# An antibody Fv against a HypC/HybG/HupF family chaperone

The target, a hydrogenase formation chaperone from the Patescibacteria group: MCVTFPGKIISKKGMTAVVESNGRKVEIKIDAVPDVKKEDWILVYGDLALKRMSKKEAEETIKILSND

The starting Fv: VH: EVQLVQSGAEVKKPGESLKISCKGSGYSFTDQKIGWVRQMPGKGLEWMGIIIIERNIIRYSPSFQGQVTISADKSISTAYLQWSSLKASDTAMYYCAREHLLFNFIEFWGQGTLVTVSS VL: DIVMTQSPDSLAVSLGERATINCKSSQSLLWTLFNRLLVAWYQQKPGQPPKLLIYWASKRASGVPDRFSGSGSGTDFTLTISSLQAEDVAVYYCQQILTEVGTFGQGTKVEIK

Predicted complex (target, then binder):
């Protein structure tokens, strides 16, 4: 049971990327989505990229995580 | 209606192999995080591990790492828990569970599969 | 691993009275990124699989009666049944859902006094 959250790609180096989520930066592995680019949204599981997300999906998910 | 239907009860001898199943219905299986929970007779709940179906990501509790194999076949919406060599101490109820992909709480539970291992 | 310790192990309560179950974690369960307390509560009636009652420490799952409530902070969590009914006889489990290994408490058996 590892937490899962949306992250926006801010930089990429090889098979790793830095994402920003809710004001924090996290380094993740992007082996599963190697073609992501800056400004793309992804679903992060621990330190792994699971899949791409649309901006709409990511914003809705952040709303659920943040709001009651 | 979301359902998780598990395979029937098993009576086995020590040293035998076993594969039990958990079939999901009523929703898309590919967006699922399917977990397995053991409950030994008269005891509490123990988290064993999970599979994230879409990416085939499998995670085990340290206590169960190397003791069982978790797998899935998404073409038939089914997750599996497997032993290569059962022990008497594997006698327990085994639940499959659908965990929320984002939040990790268990939304839905299967009915359970009772596994009895005795000489 | 995060250890979850429930108290009491068993509890006898008269019909219509309040039942209180406590759960303590060995570490904070605050998810600082989104400010959520990552605890769930489950009910297991005799001969049945467990059922989700409460998630994020205090949110009721769909179809769960209003008499069930959860609260807590950091490492200390409480499940409350405000007016015990006969159908509430069960074992109740807390679970931490913060880490990869989602540990359960040992369970609290609730009976009618």
């Amino acid at each position: 049971m590892c937490v899962t959250f949306p992250g926006k790609i801010i930089s990429k180096k090889g098979m790793t990327a830095v994402v920003e989520s809710n004001g924090r930066k996290v380094e993740i592995k992007i082996d599963a989505v190697p073609d992501v680019k800056k400004e793309d949204w992804i679903l992060v599981y621990g330190d792994l990229a699971l899949k791409r997300m649309s901006k709409k999906e990511a914003e809705e998910t952040i709303k659920i995580l943040s709001n009651d | 209606e979301v359902q998780l239907v598990q395979s029937g009860a098993e009576v086995k001898k020590p040293g035998e192999s076993l594969k039990i199943s958990c079939k999901g219905s009523g929703y898309s299986f590919t967006d699922q995080k399917i977990g397995w929970v053991r409950q030994m007779p008269g005891k509490g709940l123990e988290w064993m591990g999970i599979i994230i179906i879409e990416r085939n990501i499998i995670r085990y509790s340290p206590s169960f790492q190397g003791q069982v194999t978790i797998s899935a076949d998404k073409s038939i919406s089914t997750a599996y828990l497997q032993w290569s060599s059962l022990k008497a101490s594997d006698t327990a109820m085994y639940y499959c569970a659908r965990e929320h992909l984002l939040f990790n709480f268990i939304e839905f539970w299967g009915q359970g599969t009772l596994v009895t291992v005795s000489s | 691993d995060i250890v979850m310790t429930q108290s009491p192990d068993s509890l006898a309560v008269s019909l219509g009275e309040r039942a209180t179950i406590n759960c303590k974690s060995s570490q904070s369960l605050l998810w600082t990124l989104f400010n959520r307390l990552l605890v769930a509560w489950y009910q297991q009636k005799p001969g049945q699989p467990p059922k989700l009652l409460i998630y994020w420490a205090s949110k009721r799952a769909s179809g769960v009666p209003d008499r069930f409530s959860g609260s807590g902070s950091g490492t200390d969590f409480t499940l409350t049944i405000s007016s015990l009914q006969a159908e509430d006889v069960a074992v109740y489990y807390c679970q931490q859902i913060l880490t990869e290994v989602g540990t359960f408490g040992q369970g609290t058996k609730v009976e009618i006094k």

The site spanned the target's N-terminal M1–F5, the turn from S21 to R24, a strand surface around Y45 and L50, and the C-terminal helix and tail, T61–D68. Numbering is sequential along each chain. Antibody residues carry VH or VL, and unlabelled residues are the target's.

All structures were predicted, and every effect came from comparing modelled interfaces, not from measurement. Each mutant was judged against the parent, the best design up to that point.

## CDR-L1 and the heavy-chain loops

The first mutant combined VH R55→S, VH I57→V, VH N104→G and VL F34→Y. The arginine and asparagine had hydrogen-bonded to the backbones of L50 and C2, respectively, the isoleucine had grazed L48 and L50, and the phenylalanine had lain against F5, N22 and the helix. The modelled interaction got stronger, and this became the parent. Both backbone bonds disappeared, but the valine met Y45 and the tyrosine hydrogen-bonded to S21. Adding a polar contact while keeping the ring may have helped, though no edit was isolated.

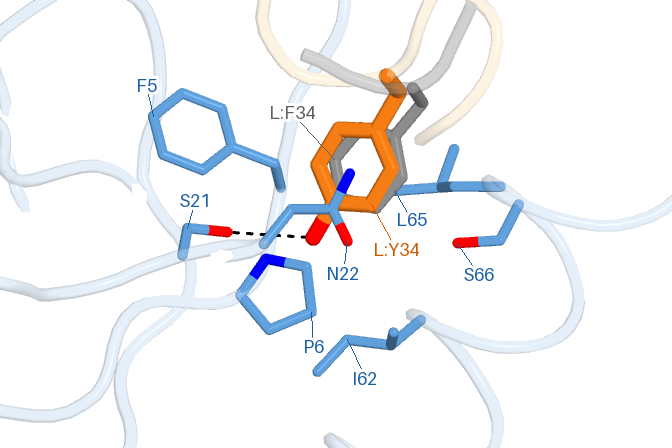
VL F34→Y near F5, S21, N22 and L65, with the old side chain gray, the new one orange and target residues blue. Only one of the repeated predictions is pictured each time, with dashes for its possible hydrogen bonds; the text counts only contacts that most of the models share.

Next, VL Y34→F removed that hydroxyl, and VL R36→F replaced an arginine that bonded to the backbone of L65, S66 and N67 and formed a salt bridge with D68. This mutant underperformed badly in silico. VL F34 lacked the S21 bond, and VL F36 merely rested against D68. A phenyl ring offers neither hydrogen-bond donors nor charge, which probably suited the tail poorly.

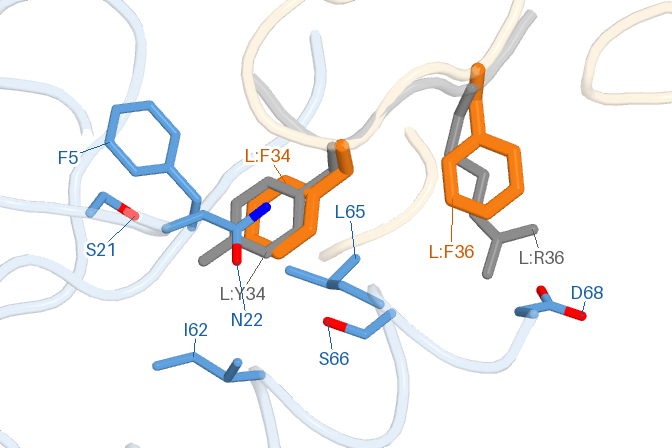
VL Y34→F and VL R36→F with S21, L65, S66 and D68.

VH K33→R changed a lysine that touched M1 and bonded to the C2 backbone, while VL G102→L enlarged a residue that only brushed M1. The modelled interaction held steady, so the parent stayed. The arginine kept the bond and the leucine reached C2, but several M1 contacts faded, perhaps cancelling any gain.

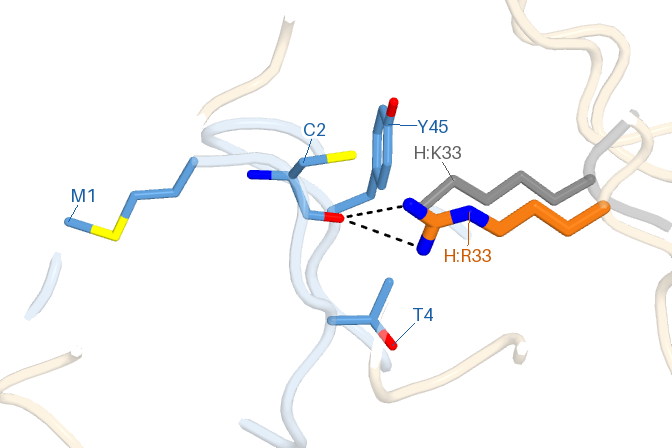
VH K33→R with M1, C2, T4 and Y45.

VH T30→K altered a residue at the fringe of K51. Its partner, VL L33→F, replaced a leucine lying on F5, S21 and R24, whose backbone bonded to N22. In silico, the mutant matched the parent and was not kept. The lysine found no stable partner, while the phenylalanine preserved the leucine's contacts and added V26, suggesting room for a larger hydrophobic group.

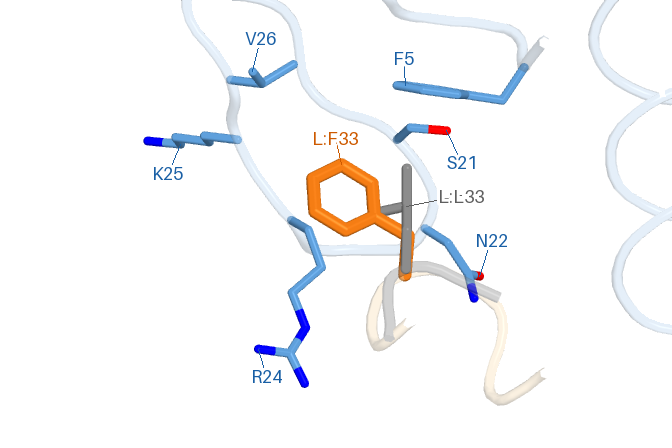
VL L33→F with F5, S21, R24 and V26.

## The N-terminal segment and its neighbours

VH S55→G and VH G104→S exchanged small residues that had only skimmed L50 and M1–V3, respectively. The modelled interaction was essentially unchanged, and the parent remained. The new serine bonded to the C2 backbone, but VH L102 lost its backbone bond to T4, a possibly even trade.

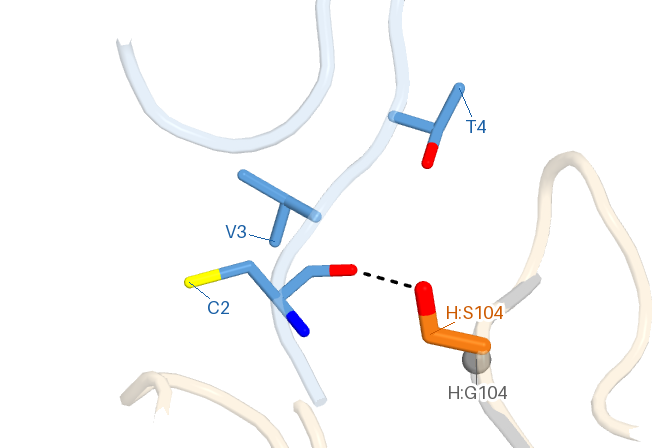
VH G104→S with C2, V3 and T4.

VL G102→L returned alongside VH I106→F, at two positions next to M1, where the isoleucine had made the closer contact. This pair also drew level in silico and was set aside. The leucine again reached C2, whereas the phenylalanine made no lasting contact. Packing around M1 seemed to be redistributed without improving.

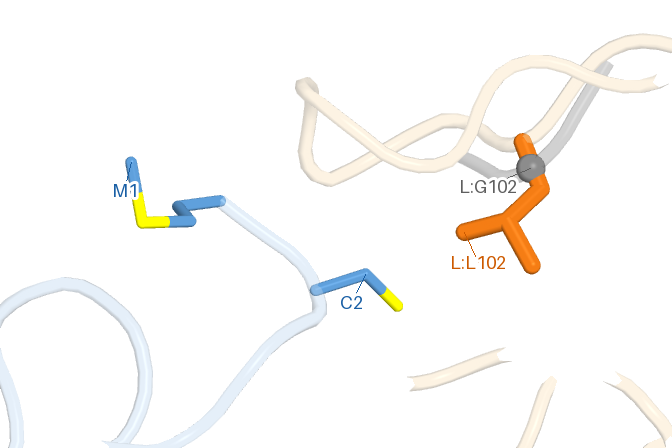
VL G102→L with M1 and C2.

VH S55→F, VH L102→S, VL L33→Q and VL L98→T came together. The serine had brushed L50, VH L102 had rested on T61, VL L33 had covered F5, S21 and R24, and VL L98 had grazed C2. The modelled interaction weakened. Although the phenylalanine reached L50 and K51, and the new serine and glutamine added hydrogen bonds to T4 and N22, the packing at T61 and the F5 patch was lost, as was the VL R36 salt bridge. The added bonds apparently could not compensate.

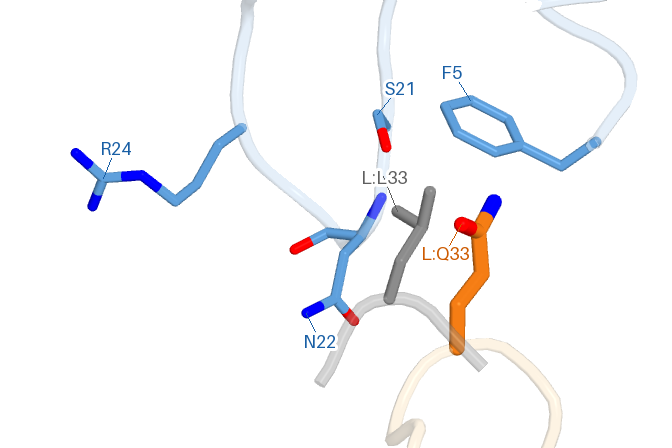
VL L33→Q with F5, S21, N22 and R24.

VH L101→Y replaced a leucine that lay against T4 and L43 and bonded to T4 through its backbone. VL E100→D shortened a residue whose backbone paired with M1. The mutant performed like the parent in silico and was dropped. The aspartate kept the pairing, as expected for a main-chain contact. The tyrosine made only glancing contacts, so the leucine's packing looked dispensable.

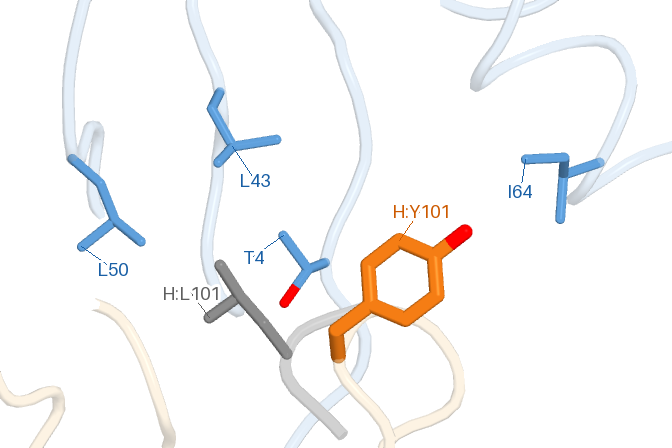
VH L101→Y with T4, L43 and I64.

## The C-terminal helix and the residues around M1

VH L101→N, VH L102→T and VH I106→T put polar groups where hydrophobic ones had met T4 and L43, T61, and M1, respectively. VL R36→G removed the side chain holding the tail. The result underperformed in silico. The VH residues kept their T4 backbone bonds and M1 contact, but the glycine engaged nothing. Losing the arginine's network was a plausible cause, though the other edits may have contributed.

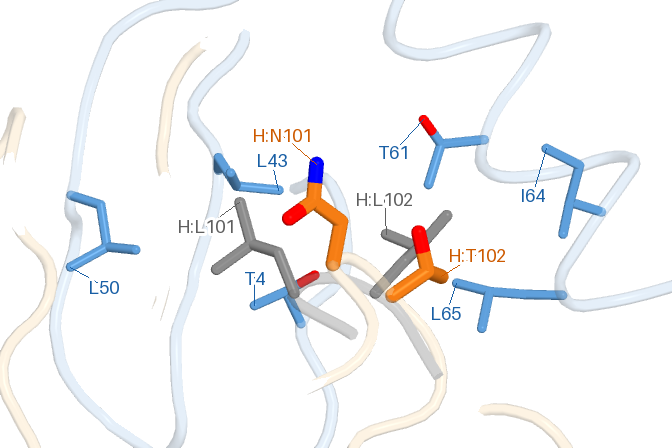
VH L102→T and VH L101→N with T4, L43, T61 and L65.

VH V57→I restored the starting residue in place of the valine on Y45, and VL Y34→G deleted the ring that met F5, S21, N22 and L65. The modelled interaction got weaker. The isoleucine touched L50 instead, while the glycine only skirted the helix end, probably leaving the space between turn and helix unfilled.

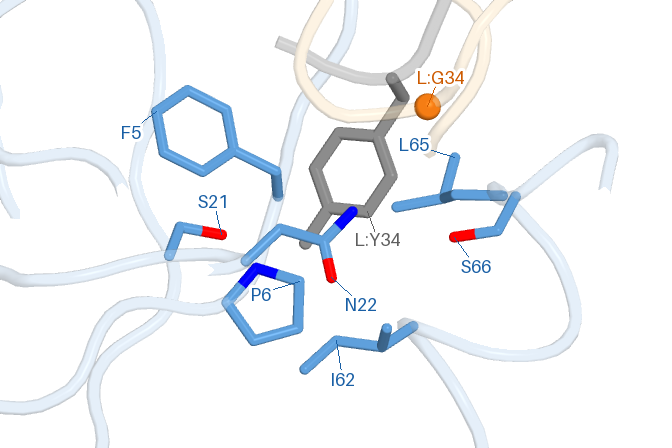
VL Y34→G with F5, S21, N22 and L65.

VH F105→N changed a residue with no consistent target contact, and VL I97→T changed one resting on M1. The pair outperformed the parent in silico and took its place. The threonine stayed on M1, and the asparagine came just within reach of it. Nearby, VH K33 gained a bond to the M1 backbone, and the VL T99 backbone paired with C2. The smaller residues may have let the N-terminus settle differently, but their own contacts did not explain the gain.

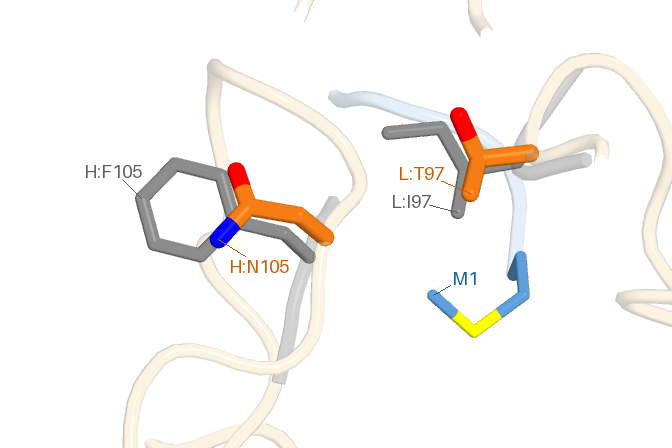
VL I97→T and VH F105→N with M1.

## The charged edges and the S21–R24 turn

VH D31→Q and VL R36→M neutralized the partners of K51 and D68, respectively. Against the new parent, the modelled interaction was weaker. Both salt bridges vanished: the glutamine hardly reached K51, and the methionine simply lay on L65. Methionine has much of arginine's length but cannot donate hydrogen bonds, so reach alone seemed insufficient, although the two losses could not be separated.

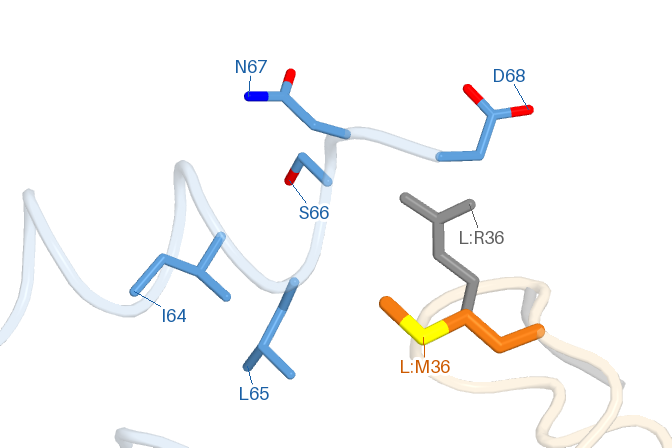
VL R36→M with L65, S66, N67 and D68.

VH L101→T and VL L33→S shrank the leucines on T4 and the F5 patch, while VL Q95→I and VL V101→Y changed residues at the margin of M1. This mutant underperformed by a wide margin in silico. The isoleucine packed against M1 and the tyrosine stayed peripheral. The threonine and serine retained only backbone bonds, and VH K33 lost its bonds to M1 and C2. As with glutamine, a polar residue at VL 33 left F5 uncovered, a likely part of the cost.

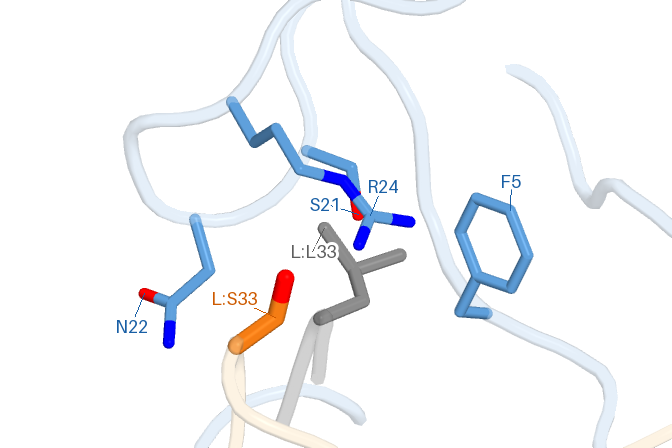
VL L33→S with F5, S21, N22 and R24.

Another mutant carried VH D31→K, VH N105→H, VL Y34→E and VL L38→V. The original residues had, in order, paired with K51, brushed M1, bridged turn and helix, and touched V3. The modelled interaction became much weaker. The histidine and valine kept their predecessors' contacts, but the lysine lost K51 and the glutamate held only L65. Placing like charge near K51 and a carboxylate in a largely hydrophobic niche could both have hurt.

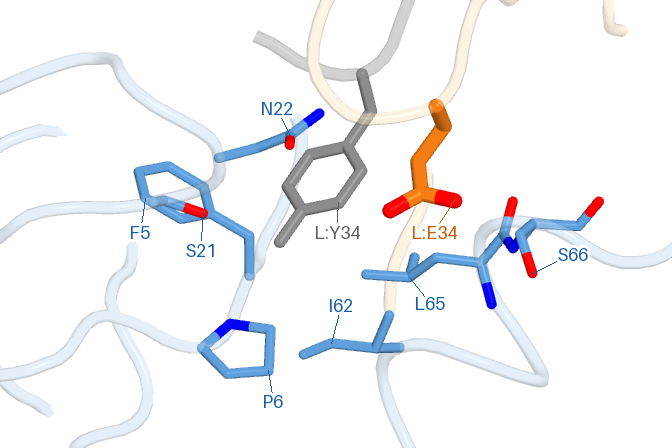
VL Y34→E with F5, S21, N22 and L65.

VL Y34→K tested the opposite charge in place of the ring on F5, S21, N22 and L65, together with VH I50→V at the edge of Y45. In silico, the mutant fell far short of the parent. The valine remained marginal, while the lysine touched L65 and bonded to S66 but abandoned F5 and the turn. With the glycine and glutamate mutants, this suggested that the niche favored an aromatic ring over either charge or an empty space.

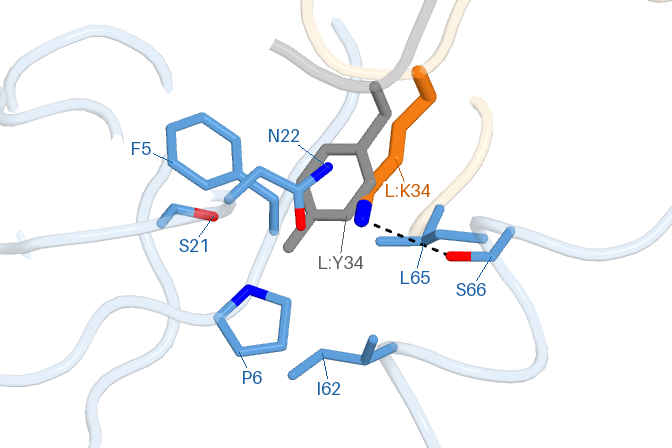
VL Y34→K with F5, S21, N22, L65 and S66.

VH E99→L replaced a glutamate lying against M1, and VL L33→M replaced the leucine on F5, S21 and R24. The modelled interaction strengthened, and both edits were kept. The new leucine packed on M1, and the methionine extended its position's contacts to V26. Phenylalanine had also reached V26 without a net gain, so that contact alone was an unconvincing explanation. Removing a charge beside M1's nonpolar side chain may have mattered, as may methionine's flexibility.

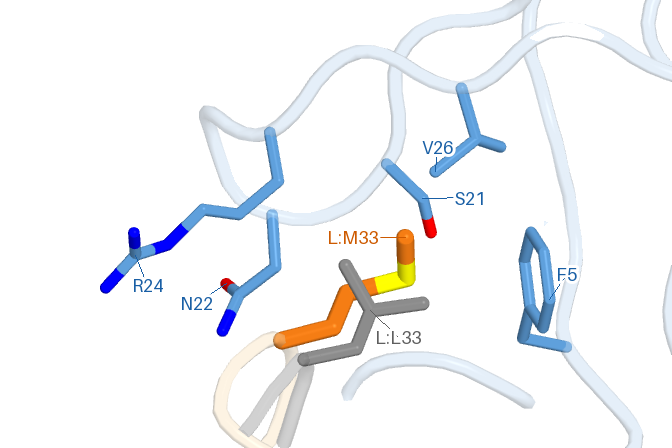
VL L33→M with F5, S21, R24 and V26.

## What the target favors

That mutant was the best overall, with a confidently predicted interface, and it far outperformed the starting Fv in silico. It carried VH R55→S, I57→V, E99→L, N104→G and F105→N, plus VL L33→M, F34→Y and I97→T.

Its sequence: VH: EVQLVQSGAEVKKPGESLKISCKGSGYSFTDQKIGWVRQMPGKGLEWMGIIIIESNVIRYSPSFQGQVTISADKSISTAYLQWSSLKASDTAMYYCARLHLLFGNIEFWGQGTLVTVSS VL: DIVMTQSPDSLAVSLGERATINCKSSQSLLWTMYNRLLVAWYQQKPGQPPKLLIYWASKRASGVPDRFSGSGSGTDFTLTISSLQAEDVAVYYCQQTLTEVGTFGQGTKVEIK

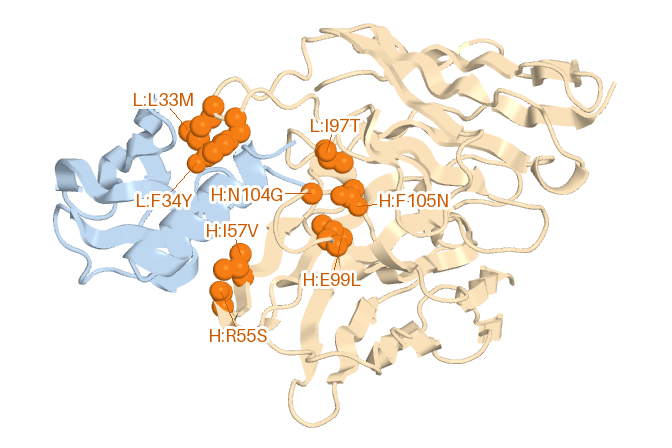
The final complex, with the target pale blue, the Fv pale orange and side chains that differ from the start as orange spheres.

The predictions favor a CDR-L1 that combines hydrophobic packing with well-placed polar groups. VL W31 covered V3, F5 and L65. VL 33 suited a sizeable hydrophobic side chain over F5 and the turn, VL 34 a tyrosine that could reach both S21 and the helix, and VL 36 an arginine that could bond to the helix-end backbone and pair with D68.

Elsewhere, the models favor enclosing M1 with uncharged residues, including VH W47, VH L99 and VL T97, while the VL E100 backbone pairs with it. Hydrophobic side chains at VH 50, 52 and 57 covered Y45 and L50, and those at VH 102 and 103 met the helix.

The predictions argue against polar replacements at VL 33 or VH 102, glycine or a charge at VL 34, and losing VL R36 or the acid at VH 31. Because edits always came in combination, the patterns repeated across mutants are the firmest guide, and all of them remain untested by experiment.